# Side-chain changes in a minibinder against a GNAT family N-acetyltransferase

The target was a bacterial GNAT family N-acetyltransferase.

Target sequence: MSIRPARDGEAGFLSDLALRSKAHWGYDAEFLAACREELSLSGPELAGRRTAVAERDGRIVGFTTLEGEPPQGVLGMMFVDPDAIGQGVGRLLFTHVVETARALGFTRFTIDADPNAEPFYEAMGGVPAGRVPSGSIPGRTLTRYLRTIPE

Starting binder sequence: SEEEKARAIAAFRRGLYPQVQETFPRLQAQIRREAGGILSEAKLQFLEAKVKRSLLKQMYKVLYVFEKLLAAL

All structures and binding effects were computed rather than measured, and could be mistaken.

1. Tyr60Ala/Leu63Ile altered helix 2 of the starting design, the first parent. Tyr60 had rested against target Glu45, Gly48 and Arg49, while Leu63 only grazed that glycine. The mutant's predicted affinity sank below the parent's. It could not be placed reliably on the target, probably because alanine left bare the surface that the ring had covered.

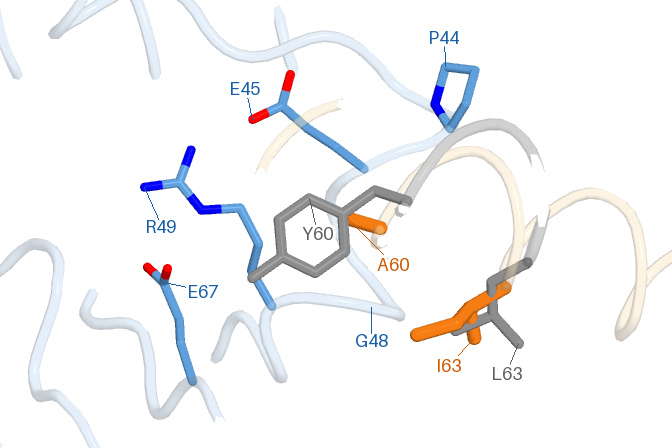
Tyr60Ala/Leu63Ile near target Glu45, Gly48 and Arg49, with old side chains gray, new ones orange and target residues blue. These views use one predicted model apiece and draw its polar contacts as dashes; only those that persist from model to model count as bonds in the text.

2. Tyr17Phe/Ala49Tyr changed a helix 1 tyrosine lying against target Gly68 and Glu69, and a helix 2 alanine skimming target Ser134 and Gly135. Predicted recognition was essentially intact, and the parent was kept. Phe17 preserved the packing, suggesting that the hydroxyl was dispensable here. Tyr49 met target Gly135 and hydrogen-bonded to target Glu38, but binder Arg53 and Lys57 lost contacts, perhaps cancelling any gain.

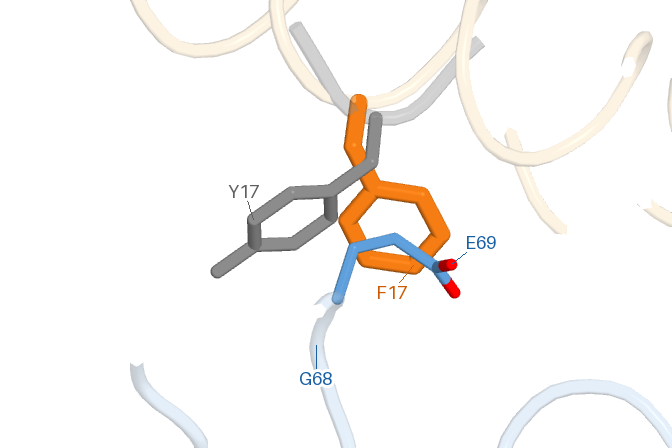
Tyr17Phe beside target Gly68 and Glu69.

3. Ala49Lys/Glu67Arg replaced the same alanine and a helix 2 glutamate that brushed target Ala47. Computed affinity improved, and this mutant became the parent. Lys49 formed a salt bridge with target Asp112, hydrogen-bonded to the backbone of target Pro133 and lay along the adjoining Ser134 and Gly135. Arg67 stayed peripheral, so the long, charged lysine was the likelier contributor, although neither change was tested alone.

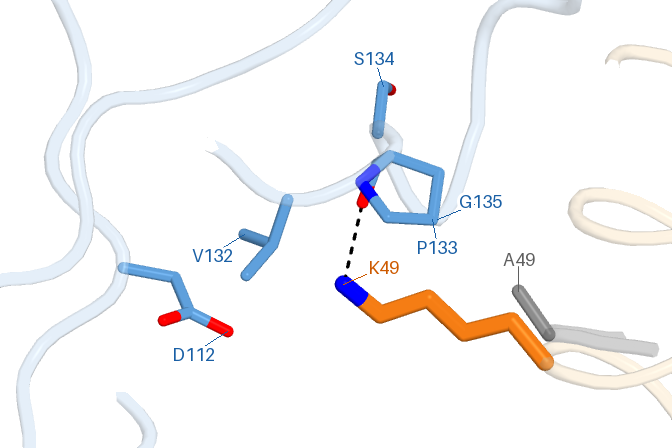
Ala49Lys with target Asp112, Pro133, Ser134 and Gly135.

4. Lys50Glu/Arg67Lys changed two helix 2 residues: Lys50, salt-bridged to target Glu37, and Arg67, just within reach of target Asp8 and Ala47. So changed, the binder was expected to bind far less strongly. No dependable pose emerged. The charge reversal at position 50 presumably turned attraction to the target's glutamate into repulsion.

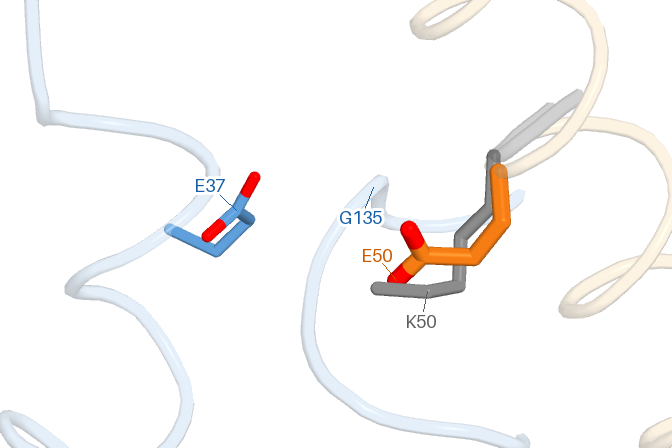
Lys50Glu near target Glu37 and Gly135.

5. Lys50Thr/Tyr64Trp replaced the lysine paired with target Glu37 and a helix 2 tyrosine resting on target Pro44. With these changes, the modelled complex weakened. Trp64 still covered the proline, whereas Thr50 made no lasting contact, which pointed to the missing salt bridge as the likely cost.

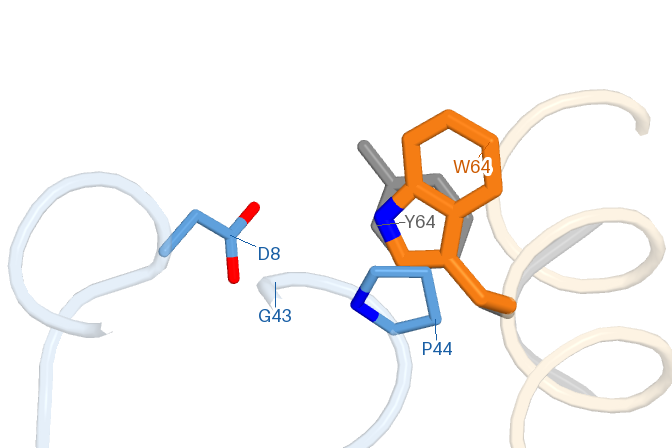
Tyr64Trp with target Asp8, Gly43 and Pro44.

6. Gln21Asp/Tyr60Trp changed a helix 1 glutamine with no stable target partner and the tyrosine over target Glu45, Gly48 and Arg49. Predicted affinity rose above the parent's, and both changes were carried forward. Trp60 kept those neighbours and also reached target Glu67, while Asp21 stayed unengaged. Elsewhere, binder Tyr17 gained a hydrogen bond to the backbone of target Gly68, and binder Arg53 a salt bridge to target Glu67. The larger ring plausibly filled its site more fully.

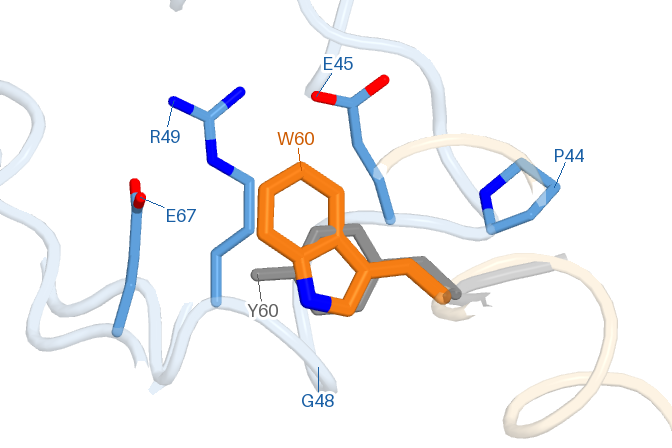
Tyr60Trp with target Glu45, Gly48, Arg49 and Glu67.

7. Phe46Lys/Tyr64Gln exchanged two helix 2 rings for polar side chains. Phe46 had nestled against the target loop from Gly135 to Pro138, and Tyr64 against target Pro44. Predicted recognition was much poorer, and no convincing complex formed. Aromatic faces pack well against proline, and these flexible replacements probably could not do the same job.

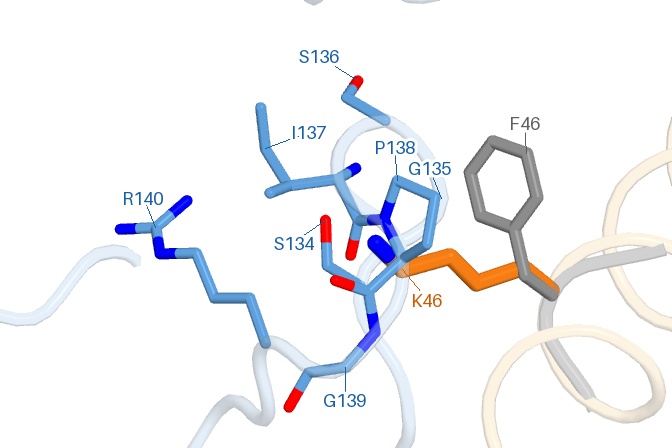
Phe46Lys overlaid on the parent's pose, beside target Gly135 to Pro138.

8. Lys50Gln/Lys57Asp replaced two helix 2 lysines. In this parent, Lys50 paired with target Glu37 and hydrogen-bonded to the backbone of target Gly135, while Lys57 lightly contacted target Glu37, Ser40 and Glu45. Computed affinity diminished sharply. The binder found no clear placement, plausibly because it had lost positive charges and put an acid near target glutamates.

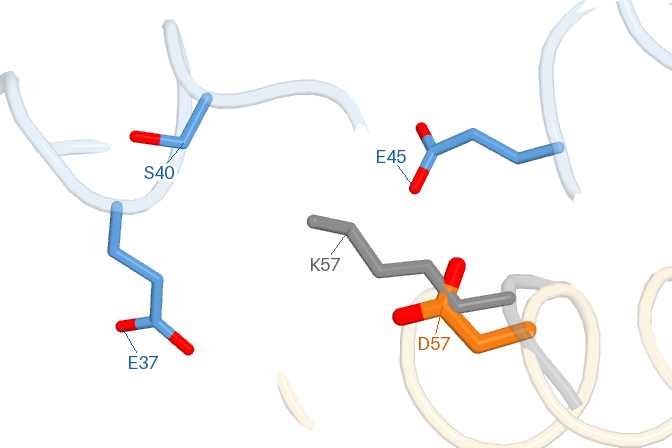
Lys57Asp overlaid on the parent's pose, near target Glu37, Ser40 and Glu45.

9. Lys50Glu/Arg67His changed the lysine that engaged target Glu37 and Gly135, and the arginine grazing target Ala47. This binder was predicted to bind much less strongly, and its pose was uncertain. Glu50 had now fared badly with two different companions, reinforcing charge repulsion as the likely explanation.

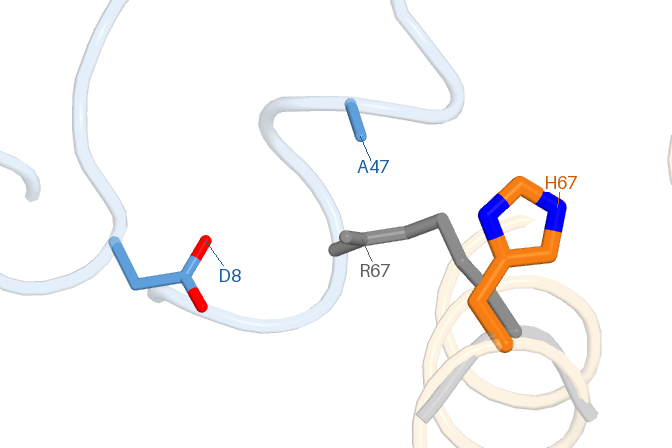
Arg67His overlaid on the parent's pose, near target Asp8 and Ala47.

10. Arg13Asn/Tyr64Ile altered both helices. Arg13, in helix 1, had hydrogen-bonded to the backbone of target Gly48 and salt-bridged to target Glu69, though close to the like charge of target Arg50. Tyr64 had covered target Pro44. Owing to the pair, the modelled complex weakened greatly and had no well-defined arrangement. Short, neutral asparagine probably could not replace arginine's links, and losing the ring may have added to the cost.

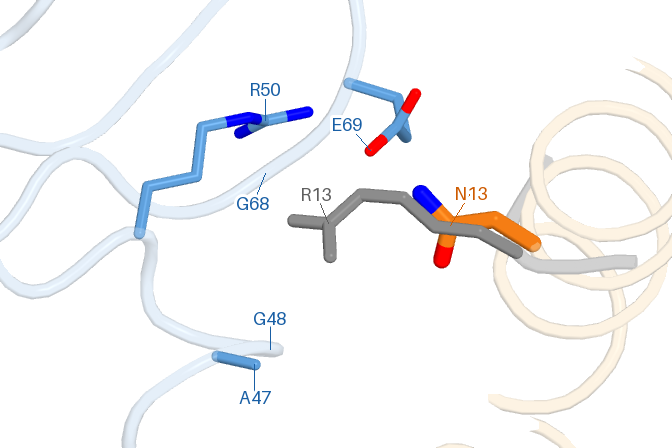
Arg13Asn overlaid on the parent's pose, with target Gly48, Arg50 and Glu69.

11. Arg13Ala/Trp60Val replaced the arginine linking target Gly48 and Glu69, and the tryptophan spanning target Glu45, Gly48, Arg49 and Glu67. Predicted affinity fell far below the parent's. No reliable pose remained, presumably because two small side chains could not reach a patch that both helices had been holding.

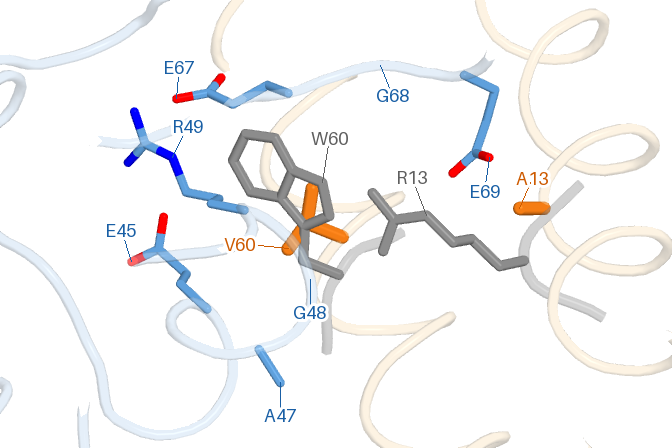
Arg13Ala/Trp60Val with target Glu45, Gly48, Arg49, Glu67 and Glu69.

12. Phe46Tyr/Lys49Asn changed two residues that together lined the target from Pro133 to Pro138, with Lys49 also pairing with target Asp112. Predicted recognition was poorer. Tyr46 retained only target Ser136 and Pro138, while Asn49 hydrogen-bonded to the backbone of target Ser134 and offered no salt bridge. Sparser packing, the lost charge or both could have been responsible.

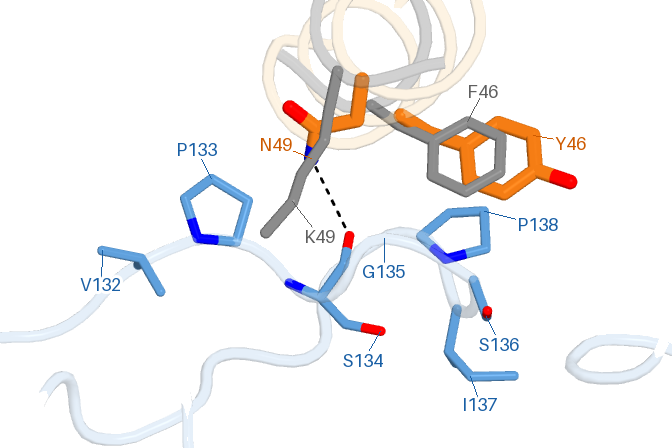
Phe46Tyr/Lys49Asn along target Val132 to Pro138.

13. Arg13Leu/Phe46His replaced the arginine paired with target Glu69 and the ring against target Gly135 to Pro138. Computed affinity dropped steeply, leaving no trustworthy contacts to inspect. Leucine's side chain cannot form arginine's polar bonds, and the smaller, more polar histidine probably suited the loop less well than phenylalanine.

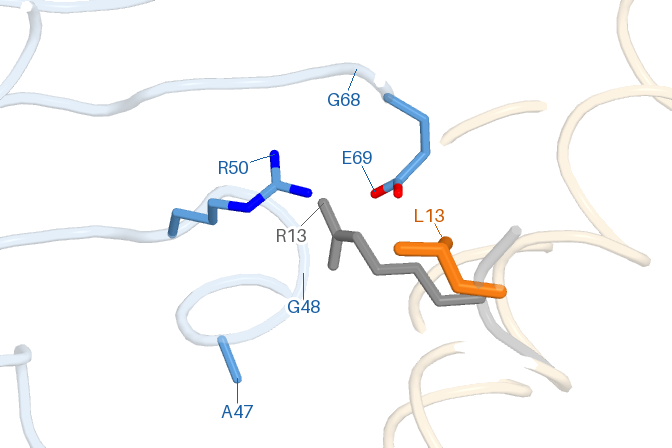
Arg13Leu overlaid on the parent's pose, with target Gly48, Arg50 and Glu69.

14. Pro18Arg/Glu22Arg changed two helix 1 residues that had no persistent contact with the target. The mutant was expected to bind more strongly and became the parent. Neither arginine engaged the target, although binder Arg13 gained a hydrogen bond to the backbone of target Gly68 and binder Arg53 lost its bridge to target Glu67. These contacts did not clearly explain the gain. Removing proline may have steadied the helix, or added positive charge may have suited this acidic site.

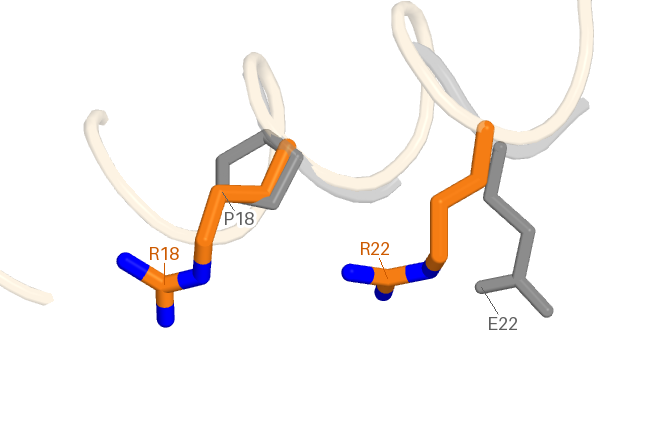
Pro18Arg/Glu22Arg, with no target residue near enough to show.

15. Phe46Ser/Tyr64Leu replaced the rings lying on the target's Gly135 to Pro138 loop and on its Pro44. The modelled complex weakened markedly as a result, with no settled pose. Serine was probably too small to cover the loop, and leucine, though hydrophobic, lacked a flat aromatic face.

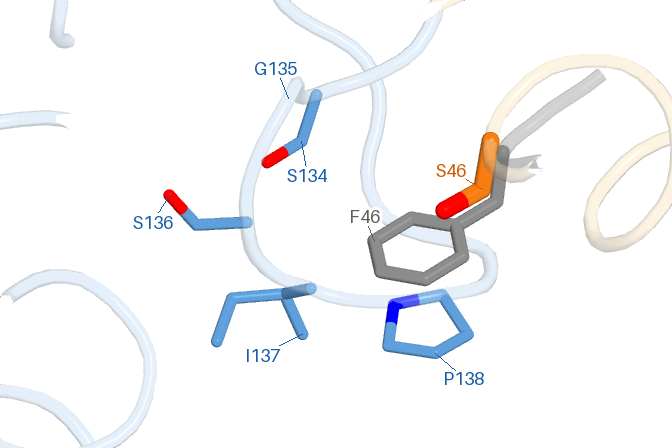
Phe46Ser overlaid on the parent's pose, beside target Ser134 to Pro138.

16. Arg53Gln/Trp60Lys altered helix 2, where Arg53 lay against target Glu38 and hydrogen-bonded to its backbone, close to target Arg49. Trp60 had covered target Glu45, Gly48, Arg49 and Glu67. Predicted affinity sank far below the parent's, and the binder could not be positioned with confidence. Despite the nearby acids, lysine was probably no substitute for a broad ring, though Gln53 may have shared the blame.

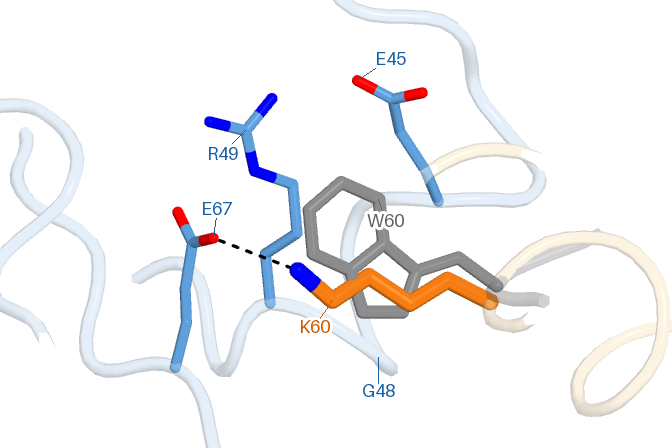
Trp60Lys with target Glu45, Gly48, Arg49 and Glu67.

17. Tyr17Trp/Phe46His changed the tyrosine that lay on target Gly68 and Glu69 and hydrogen-bonded to the glycine's backbone, plus the phenylalanine on target Gly135 to Pro138. Predicted recognition was far poorer, with no credible pose. His46 had appeared in an earlier large loss and was the natural suspect, but tryptophan's bulk could also have interfered.

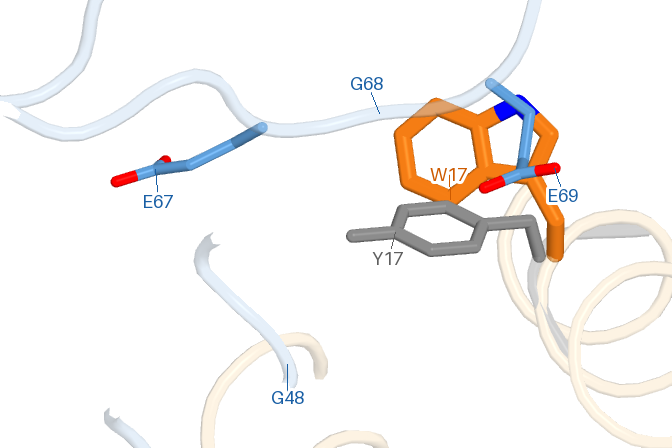
Tyr17Trp overlaid on the parent's pose, near target Gly68 and Glu69.

18. Lys50Phe/Arg53Tyr put rings in place of the lysine paired with target Glu37 and the arginine against target Glu38. Computed affinity diminished greatly, and the binding arrangement was unresolved. As in every earlier replacement of Lys50, loss of its salt bridge was a plausible cause, although this mutant alone could not separate the two changes.

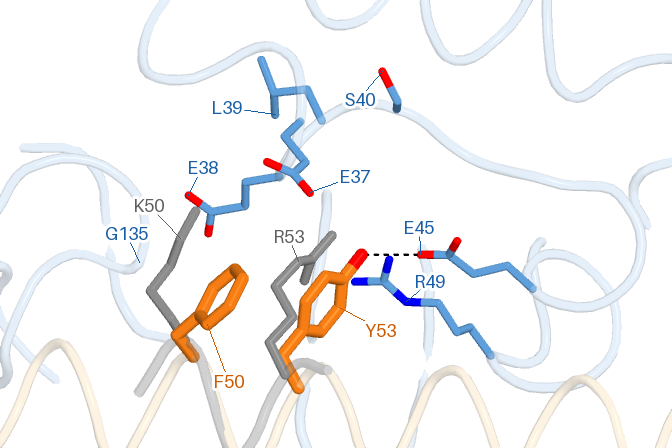
Lys50Phe/Arg53Tyr with target Glu37, Glu38, Arg49 and Gly135.

19. Arg53Tyr/Leu73Gln changed the arginine near target Glu38 and Arg49, and the binder's terminal leucine, which had no regular target contact. The mutant was predicted to bind more strongly, and both changes were kept. Tyr53 preserved the packing and backbone hydrogen bond with target Glu38, and also lay against and hydrogen-bonded to target Arg49. Gln73 stayed unengaged, so the gain probably came from trading repulsion between arginines for a favorable contact. That also implicated Lys50Phe in the previous loss.

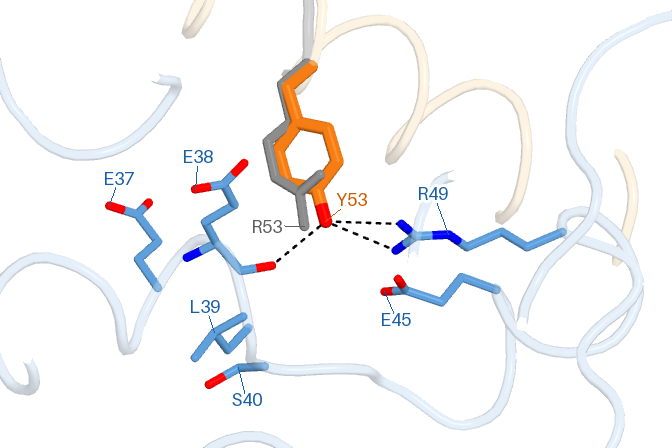
Arg53Tyr with target Glu38 and Arg49.

The best design was mutant 19, whose predicted binding was far better than the starting design's and whose interface was modelled with confidence. It carried Pro18Arg/Gln21Asp/Glu22Arg/Ala49Lys/Arg53Tyr/Tyr60Trp/Glu67Arg/Leu73Gln.

Final binder sequence: SEEEKARAIAAFRRGLYRQVDRTFPRLQAQIRREAGGILSEAKLQFLEKKVKYSLLKQMWKVLYVFRKLLAAQ

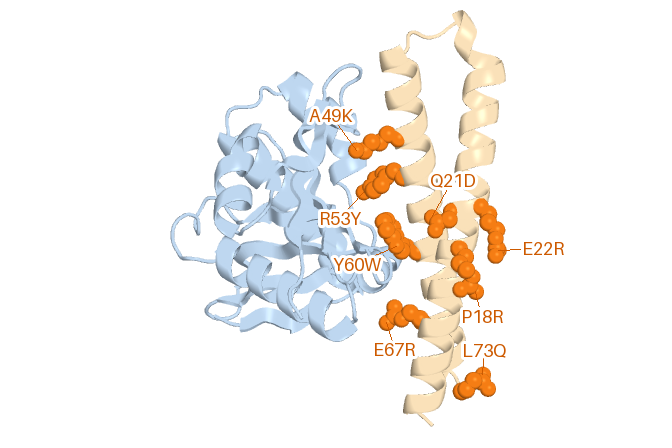
The final complex, with the target pale blue, the binder pale orange and side chains that differ from the start as orange spheres.

Because changes came in pairs, the preference at each position remained an inference. The predictions favored long, positive binder side chains opposite target acids: Arg13 for Glu69, Lys49 for Asp112, Lys50 for Glu37 and, less certainly, Lys57 for Glu45. At binder position 53, close to the target's own Arg49, they favored a neutral tyrosine able both to pack and to hydrogen-bond.

They also favored binder rings for packing: Phe46 on the target's Gly135 to Pro138 loop, Trp60 across its Glu45, Gly48, Arg49 and Glu67, Tyr64 on its Pro44, and tyrosine or phenylalanine at position 17 against its Gly68 and Glu69. They argued against removing the positive charge at binder positions 13 and 50, making position 46 smaller or more polar, and giving up the rings at positions 60 and 64.